Varying an antibody Fv against ribosomal protein uS19

The starting design is an antibody Fv that sits across the strands and a short helix of bacterial small ribosomal subunit protein uS19, using loops from both chains. All structures and binding effects here come from computational prediction, not laboratory measurement.

Target: MGRSIKKGPYVQPVLLKRIQEMNKAGAKKIIKTWSRSSTIFPEFVGHTIAVHDGRKHVPVYITEDMVGHRLGEFAPTRTFRGHSGSKTTAPAASGASAASSTPAAGNKG

Starting design: VH: QITLKESGPTLVKPTQTLTLTCTFSGFSLSASGSGVSWIRQPPGKALEWLALIFRSGRKENNPSLKSRLTVTKDTSKNQVVLTMTNMDPVDTATYYCARIYGSLYFDYWGQGTLVTVSS VL: DIQMTQSPSSLSTSVGDRVTITCRASQGEIIFVAWYQQKPGKAPKLLIYEADKLQSGVASRFSGSGSGTDFTFTISSLQPEDVATYFCQQYQYPPLTFGQGTKLEIK

The two are predicted to dock like this:
Amino acid sequence: MGRSIKKGPYVQPVLLKRIQEMNKAGAKKIIKTWSRSSTIFPEFVGHTIAVHDGRKHVPVYITEDMVGHRLGEFAPTRTFRGHSGSKTTAPAASGASAASSTPAAGNKG
Amino acid sequence: QITLKESGPTLVKPTQTLTLTCTFSGFSLSASGSGVSWIRQPPGKALEWLALIFRSGRKENNPSLKSRLTVTKDTSKNQVVLTMTNMDPVDTATYYCARIYGSLYFDYWGQGTLVTVSS
Amino acid sequence: DIQMTQSPSSLSTSVGDRVTITCRASQGEIIFVAWYQQKPGKAPKLLIYEADKLQSGVASRFSGSGSGTDFTFTISSLQPEDVATYFCQQYQYPPLTFGQGTKLEIK
């Protein structure tokens, strides 16, 4: 518990402010950000945040179980190569490589 | 390999409640941002999004149908269930379930099940 | 809510021809679009996501482009197996909406 005293949850202030303003107004707009290191706060839930992955902004719809994670976890940077199927991110991102959840079925093949 | 399959009745009478189950394999609702969506398509017509449910339990329903739709999940069975009340002949359609992950496009689809609503 | 208007509604052309289908969003500054192919009696298949990214395993003759609210799907050289209905979809936030579809046939 004490090991993170000097590093609290980071969020880019302008990103949080924009989200708070949109929540007050009940507005739904895409929020574009380069702040991959921002922590997902509860105020983010239900918004789509377009997070830069090194090439383009990737839209991430924020759900409750993402709170406390960083935005970049859901827009992994990657080389042009990936395994088959719909997976376009590195396997370590969020375990979203659920396509590989059955390794015996030749998922890696 | 990722697969999804829709199951349930193919014939429903007007006013009855439709219950469809999506059973999937090759993935589970264990990753943040993973989910399953329901989409329907009346014969010869456009696709219409119905509802979705995420791993977190967060749900979104098409507002034009929201009072009629309930979506639930059973993560241990790799199942998602759609319930739609007060069926009408205009609800005759092929019903699909499909996977979402992080972004709300549908990368894997079930083969669909035609549900006919008639007396 | 974002409505997607797709055109044309149907298109008949020859093998080898270039095919262009458009999709317009009713509003929004940043629109994320996917394109699907649906062959008769089959479920839709994802071809393009993020307006211009090709899904893994999809033939390179398929492409997408667009910015703002106007998006284009292109088949560079039509093949017989491309007979299908094509749909666009916006996916920035619910409610998720599809274009009306473009039925593509070969003369």

Residues are numbered sequentially along each chain. Heavy-chain F54 and L104 and light-chain P94 gather around target Y61, while heavy-chain R55 and R58 form salt bridges with target D65 and E64, respectively. Light-chain F32 and Y91 rest against target P59. Each mutant is made from, and compared with, the best design so far, called the working design.

Light-chain Y93->L replaces a CDR-L3 tyrosine that lies against target K28 and K29 and hydrogen bonds to the K28 backbone. In a word, the predicted effect is neutral. Leucine keeps both lysine contacts and reaches target T48, perhaps offsetting the loss of that bond and another between light-chain E50 and target K56. Tyrosine stays.

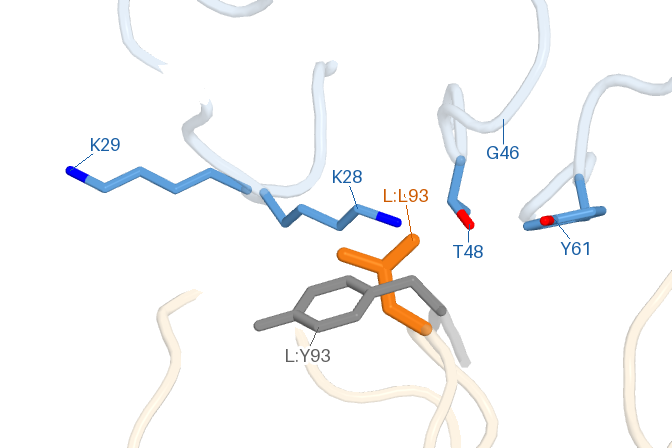
Light-chain Y93->L near target K28, K29 and T48, with the old side chain gray, the new one orange and target residues blue. The close-ups each come from a single predicted structure, whose polar contacts are dashed; the text goes by what most predictions agree on, which may be fewer bonds.

Light-chain S56->T adds a methyl group to a CDR-L2 residue with no steady target contact. Should it be made, predicted recognition of the target continues essentially unaltered. Threonine finds no partner either, which probably explains the result, although a shift in pose costs light-chain contacts with target K32 and K56. Serine stays.

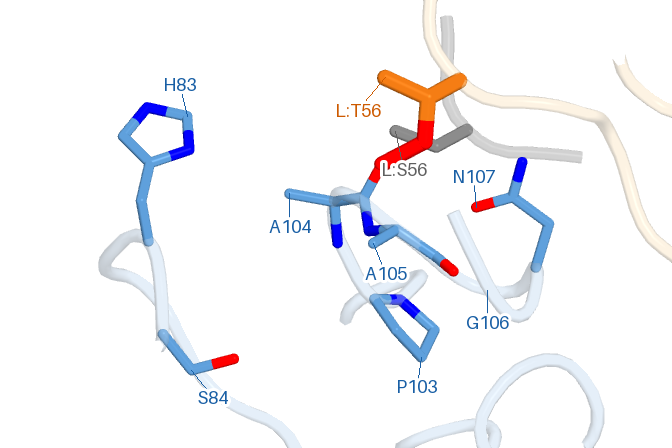
Light-chain S56->T with target H83, S84 and P103 to N107.

Heavy-chain G33->F puts a ring in CDR-H1, where glycine just grazes target T63, D65 and M66. This mutant is expected to bind far less avidly than the working design and is dropped. No reliable pose emerges, so the cause is uncertain: the ring may lack room, or the loop may need glycine's flexibility.

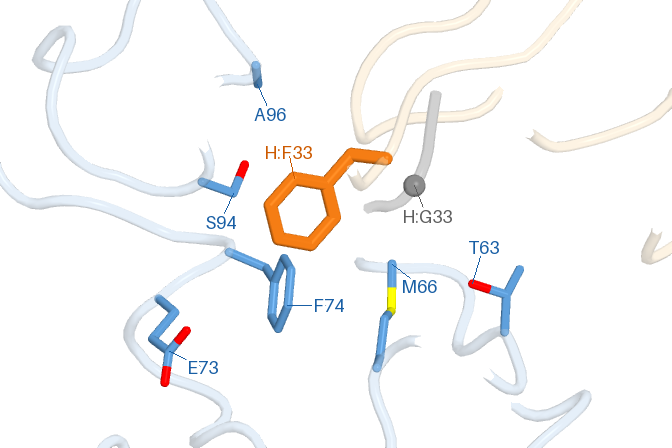
Heavy-chain G33->F, overlaid on the earlier pose, with target T63, M66 and F74.

Heavy-chain A31->Y enlarges a CDR-H1 alanine that only brushes target S94. For this mutant, the predicted strength of binding shrinks sharply, so alanine stays. The complex cannot be placed with confidence; possibly the bulky ring disturbs the loop or its approach to the target.

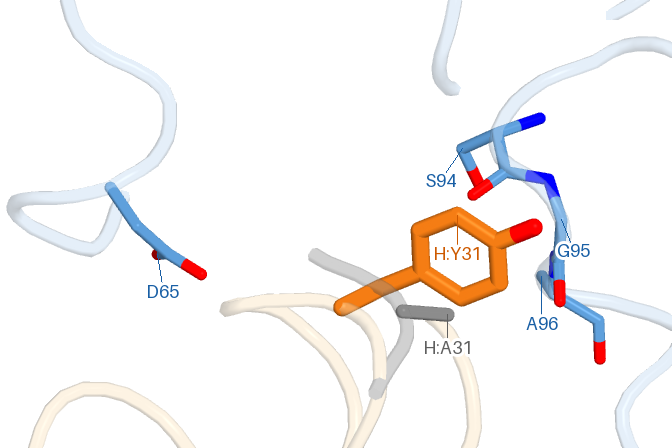
Heavy-chain A31->Y, overlaid on the earlier pose, with target D65 and S94 to A96.

Heavy-chain A31->T tries a smaller replacement for the same alanine beside target S94. The modelled complex holds about as tightly as the working design, which is retained. Threonine makes no lasting contact, and light-chain K53 loses its salt bridge to target D53. The position seems to tolerate modest growth better than a large ring.

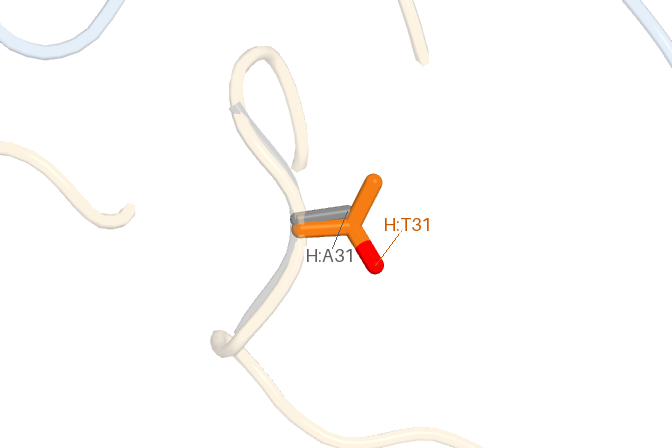
Heavy-chain A31->T, with the earlier binder overlaid on the new pose.

Heavy-chain S32->G removes a CDR-H1 side chain that rests on target F74. If it goes ahead, the working design is predicted to remain by far the better binder. No dependable pose results. Glycine plausibly both gives up the contact and loosens the loop.

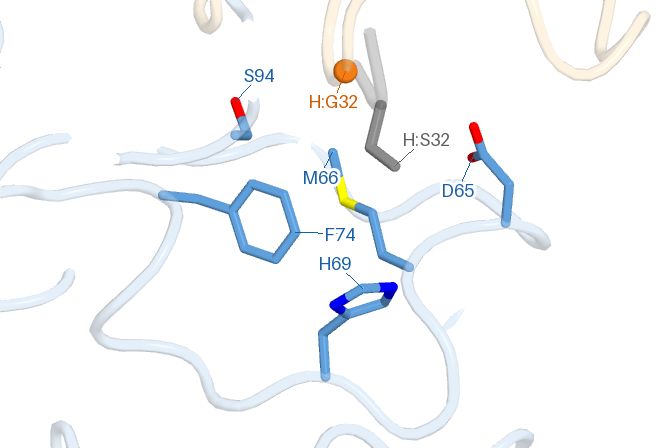
Heavy-chain S32->G, overlaid on the earlier pose, with target M66, H69 and F74.

Heavy-chain S32->I swaps that same serine on target F74 for a branched hydrophobic residue. If I had to sum up the prediction in a word, it would be better, and by a wide margin. Isoleucine touches target D65, M66 and H69 as well as F74, and heavy-chain R58 settles against target Y61. It probably fills a largely nonpolar patch that serine covers poorly and glycine leaves bare. This becomes the working design.

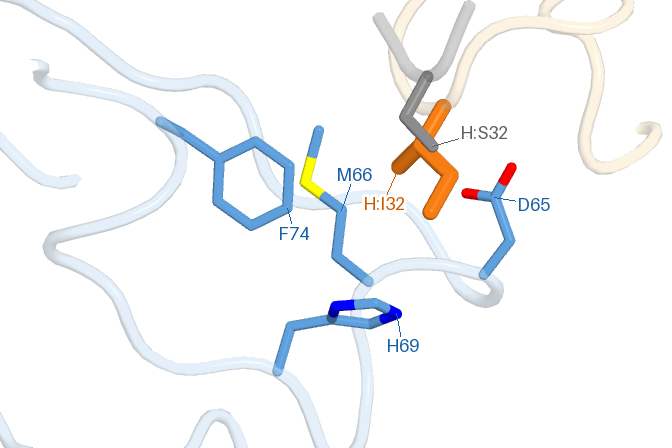
Heavy-chain S32->I with target D65, M66, H69 and F74.

Light-chain Y91->L replaces the CDR-L3 ring lying against target P59. Should it be made, recognition is predicted to deteriorate severely, so tyrosine stays. There is no trustworthy pose to inspect, but aromatic faces pair well with proline, and branched leucine may be a poor substitute.

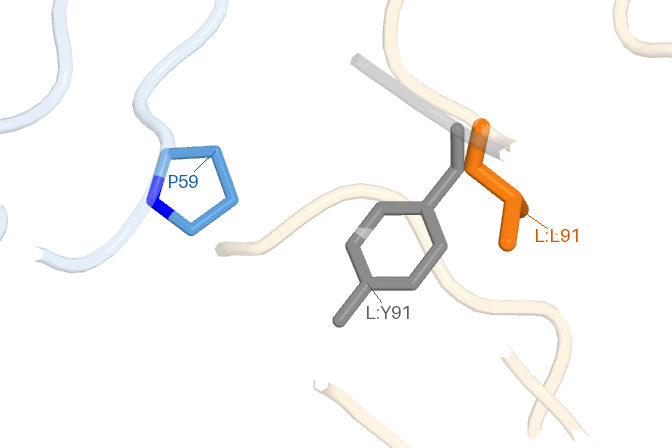
Light-chain Y91->L, overlaid on the earlier pose, with target P59.

Heavy-chain G102->T alters a CDR-H3 glycine in faint contact with target Y61. This mutant is expected to bind more avidly than the working design. The threonine backbone now hydrogen bonds to the backbone of target Y61. Threonine favors extended conformations, so it may hold the loop in a shape that suits the target strand. The mutation is carried forward.

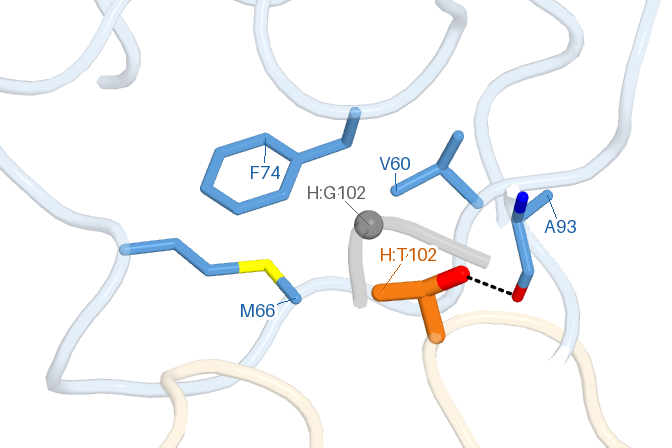
Heavy-chain G102->T with target V60, M66 and F74.

Light-chain F32->Y adds a hydroxyl to the CDR-L1 ring contacting target I30, A50 and P59. The computed strength of binding persists at about the same level. Tyrosine keeps those contacts and hydrogen bonds to the target H57 backbone, a gain that may only repay the cost of shedding water. Phenylalanine stays.

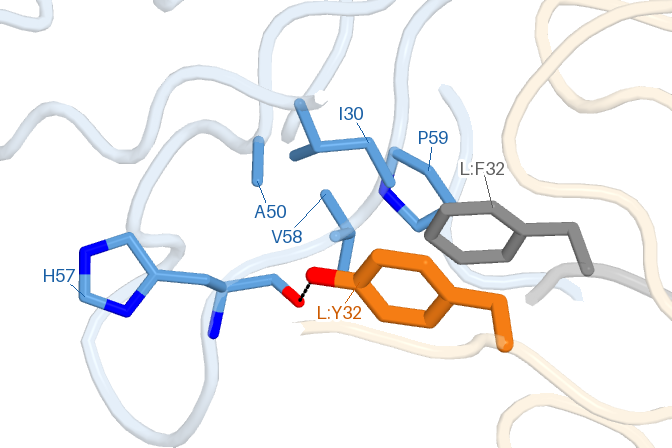
Light-chain F32->Y with target I30, A50, H57 and P59.

Light-chain Q92->N shortens a CDR-L3 residue that leans on target I30 and makes a backbone hydrogen bond to target T48. The modelled complex binds more tightly than the working design and takes its place. Asparagine keeps both interactions, while heavy-chain E60 stops packing against target Y61. These contacts do not explain the gain.

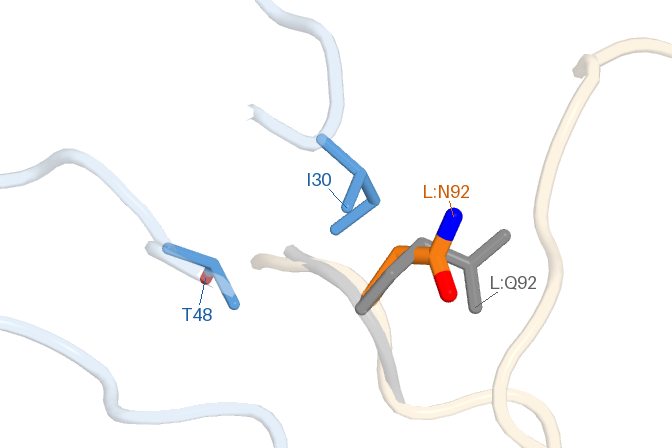
Light-chain Q92->N with target I30 and T48.

Light-chain Y91->K exchanges the ring on target P59 for a flexible, charged side chain. If it goes ahead, the working design is predicted to remain the better binder. Lysine scarcely reaches target P59, and heavy-chain S103 and light-chain E50 lose their hold on that residue. New packing by heavy-chain T102 and light-chain F32 apparently cannot compensate. Together with the leucine mutant, this suggests that the ring matters.

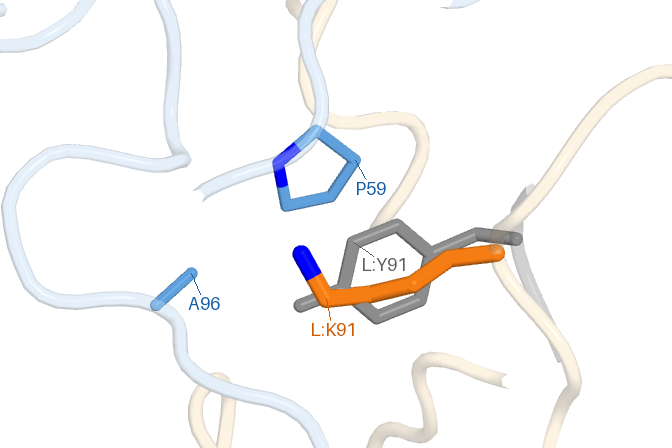
Light-chain Y91->K with target P59 and A96, the earlier binder overlaid on the new pose.

Light-chain E29->I removes a charge from a CDR-L1 position without a steady target partner. In a word, the prediction is worse, and greatly so. Isoleucine has no partner either. As the pose shifts, light-chain E50 leaves target V58 and P59, while contacts form elsewhere with target K56, H57 and Y61. The contacts hardly explain so large a loss, though altered loop shape or charge might. Glutamate stays.

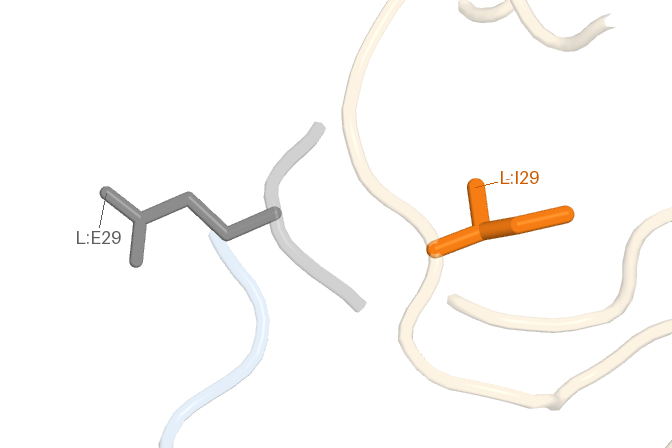
Light-chain E29->I, with the earlier binder overlaid on the new pose.

Light-chain D52->R reverses the charge of a CDR-L2 aspartate salt-bridged to target K56. Should it be made, recognition is expected to continue much as before. Arginine makes no stable contact, suggesting that the lost bridge contributes little, as is common for ion pairs exposed to water. The working design stands.

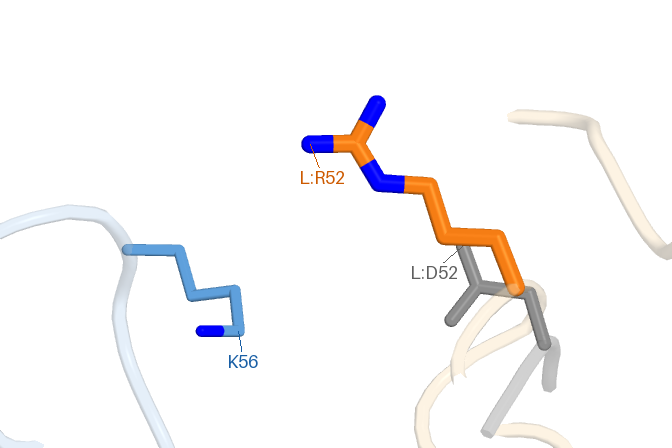
Light-chain D52->R with target K56.

Light-chain Y93->N replaces the tyrosine that now contacts target K28, K29 and I30 and bonds to the K28 backbone. This mutant is predicted to bind about as well as the working design. Asparagine hydrogen bonds to target T48 instead, and heavy-chain R58 comes near the like-charged target K28. As with leucine, one set of contacts seems to substitute for another. Tyrosine is kept.

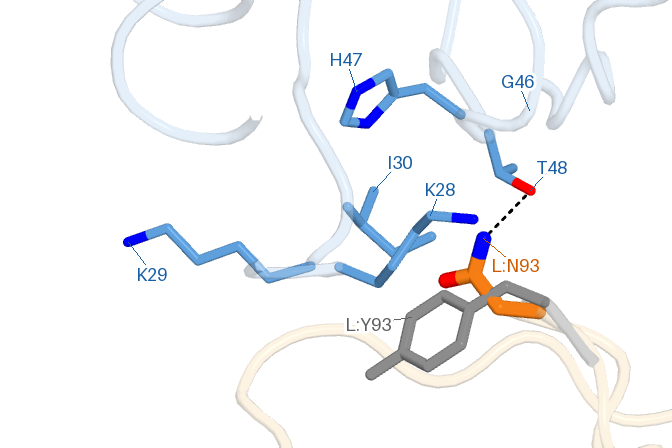
Light-chain Y93->N with target K28, K29, I30 and T48.

Heavy-chain Y101->F takes the hydroxyl from a CDR-H3 tyrosine that skims target G106 and N107. Predicted binding strength holds roughly level, and the mutation is not kept. Phenylalanine lies against target A96 and S97, in a tail whose sequence suggests flexibility, so these contacts may be worth little.

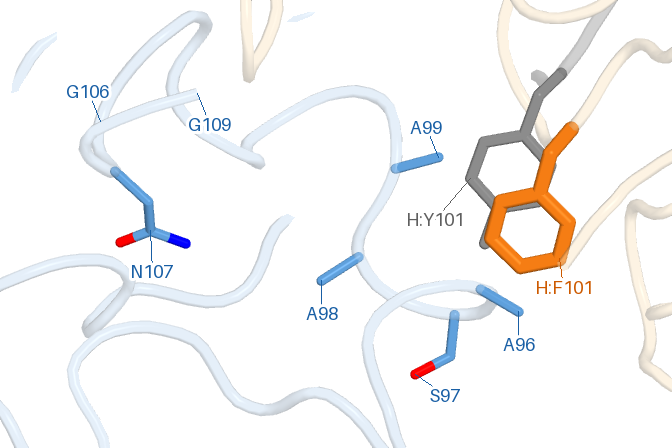
Heavy-chain Y101->F with target A96, S97, G106 and N107.

Heavy-chain S34->F enlarges a CDR-H1 serine that has no persistent target contact. The computed complex is about as tight as that of the working design, so serine stays. The ring also fails to engage the target, probably why it adds nothing. Elsewhere, heavy-chain E60 regains packing against target Y61 and light-chain E50 loses target P59.

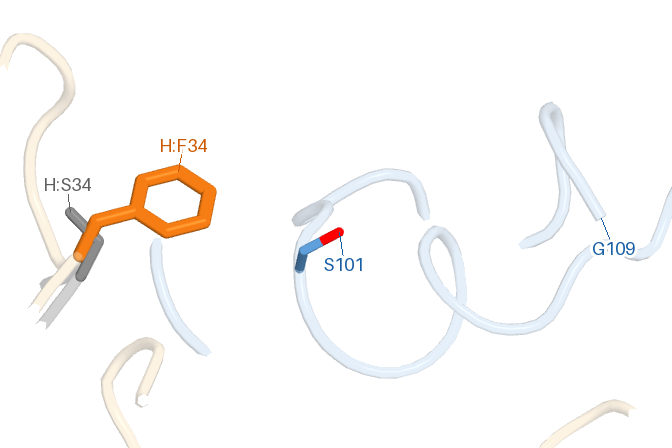
Heavy-chain S34->F with target S101 and G109.

Light-chain D52->N neutralizes the aspartate paired with target K56. If it goes ahead, the working design is expected to be roughly matched as a binder. A hydrogen bond to target K56 replaces the salt bridge. Like the arginine mutant, this implies that the negative charge is dispensable. Aspartate stays.

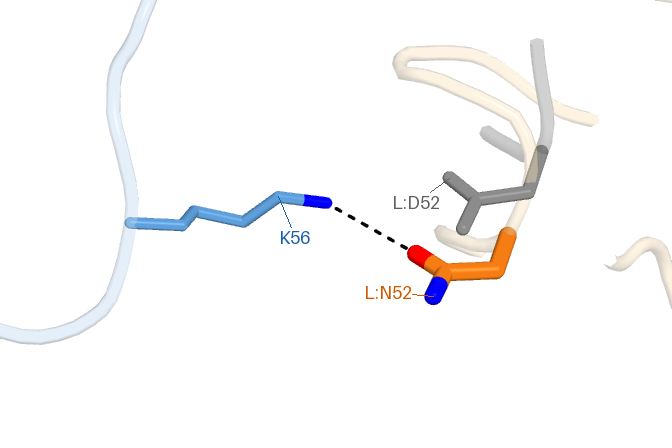
Light-chain D52->N with target K56.

The best design of the series carries heavy-chain S32->I + heavy-chain G102->T + light-chain Q92->N. It is predicted to bind far better than the starting design, with a confidently modelled interface.

Final design: VH: QITLKESGPTLVKPTQTLTLTCTFSGFSLSAIGSGVSWIRQPPGKALEWLALIFRSGRKENNPSLKSRLTVTKDTSKNQVVLTMTNMDPVDTATYYCARIYTSLYFDYWGQGTLVTVSS VL: DIQMTQSPSSLSTSVGDRVTITCRASQGEIIFVAWYQQKPGKAPKLLIYEADKLQSGVASRFSGSGSGTDFTFTISSLQPEDVATYFCQQYNYPPLTFGQGTKLEIK

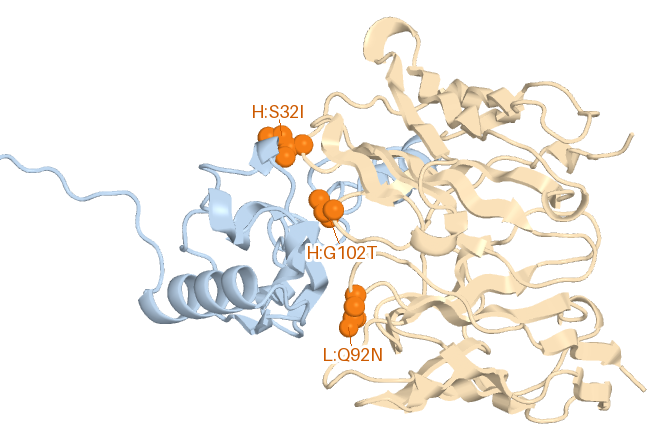
The final complex, with the target pale blue, the binder pale orange and side chains that differ from the start as orange spheres.

The predictions favor a binder that grips the target strand around P59 and Y61 and covers the patch at target M66 and F74. That means a branched hydrophobic side chain at heavy-chain 32, threonine at heavy-chain 102 with its backbone bonded to the strand, and tyrosine's aromatic ring at light-chain 91. Asparagine is preferred over glutamine at light-chain 92, for unclear reasons. Heavy-chain F54 and L104 on target Y61, and heavy-chain R55 and R58 at the acidic helix, remain part of the interface, though no mutant tests them.

The predictions disfavor large rings at heavy-chain 31 and 33, glycine at heavy-chain 32, leucine or lysine at light-chain 91, and isoleucine in place of light-chain E29, even though that residue has no steady target contact. Light-chain 52 and 93 accept quite different side chains, and an extra hydrogen bond from light-chain 32 or added contact with the target's tail brings no clear predicted gain.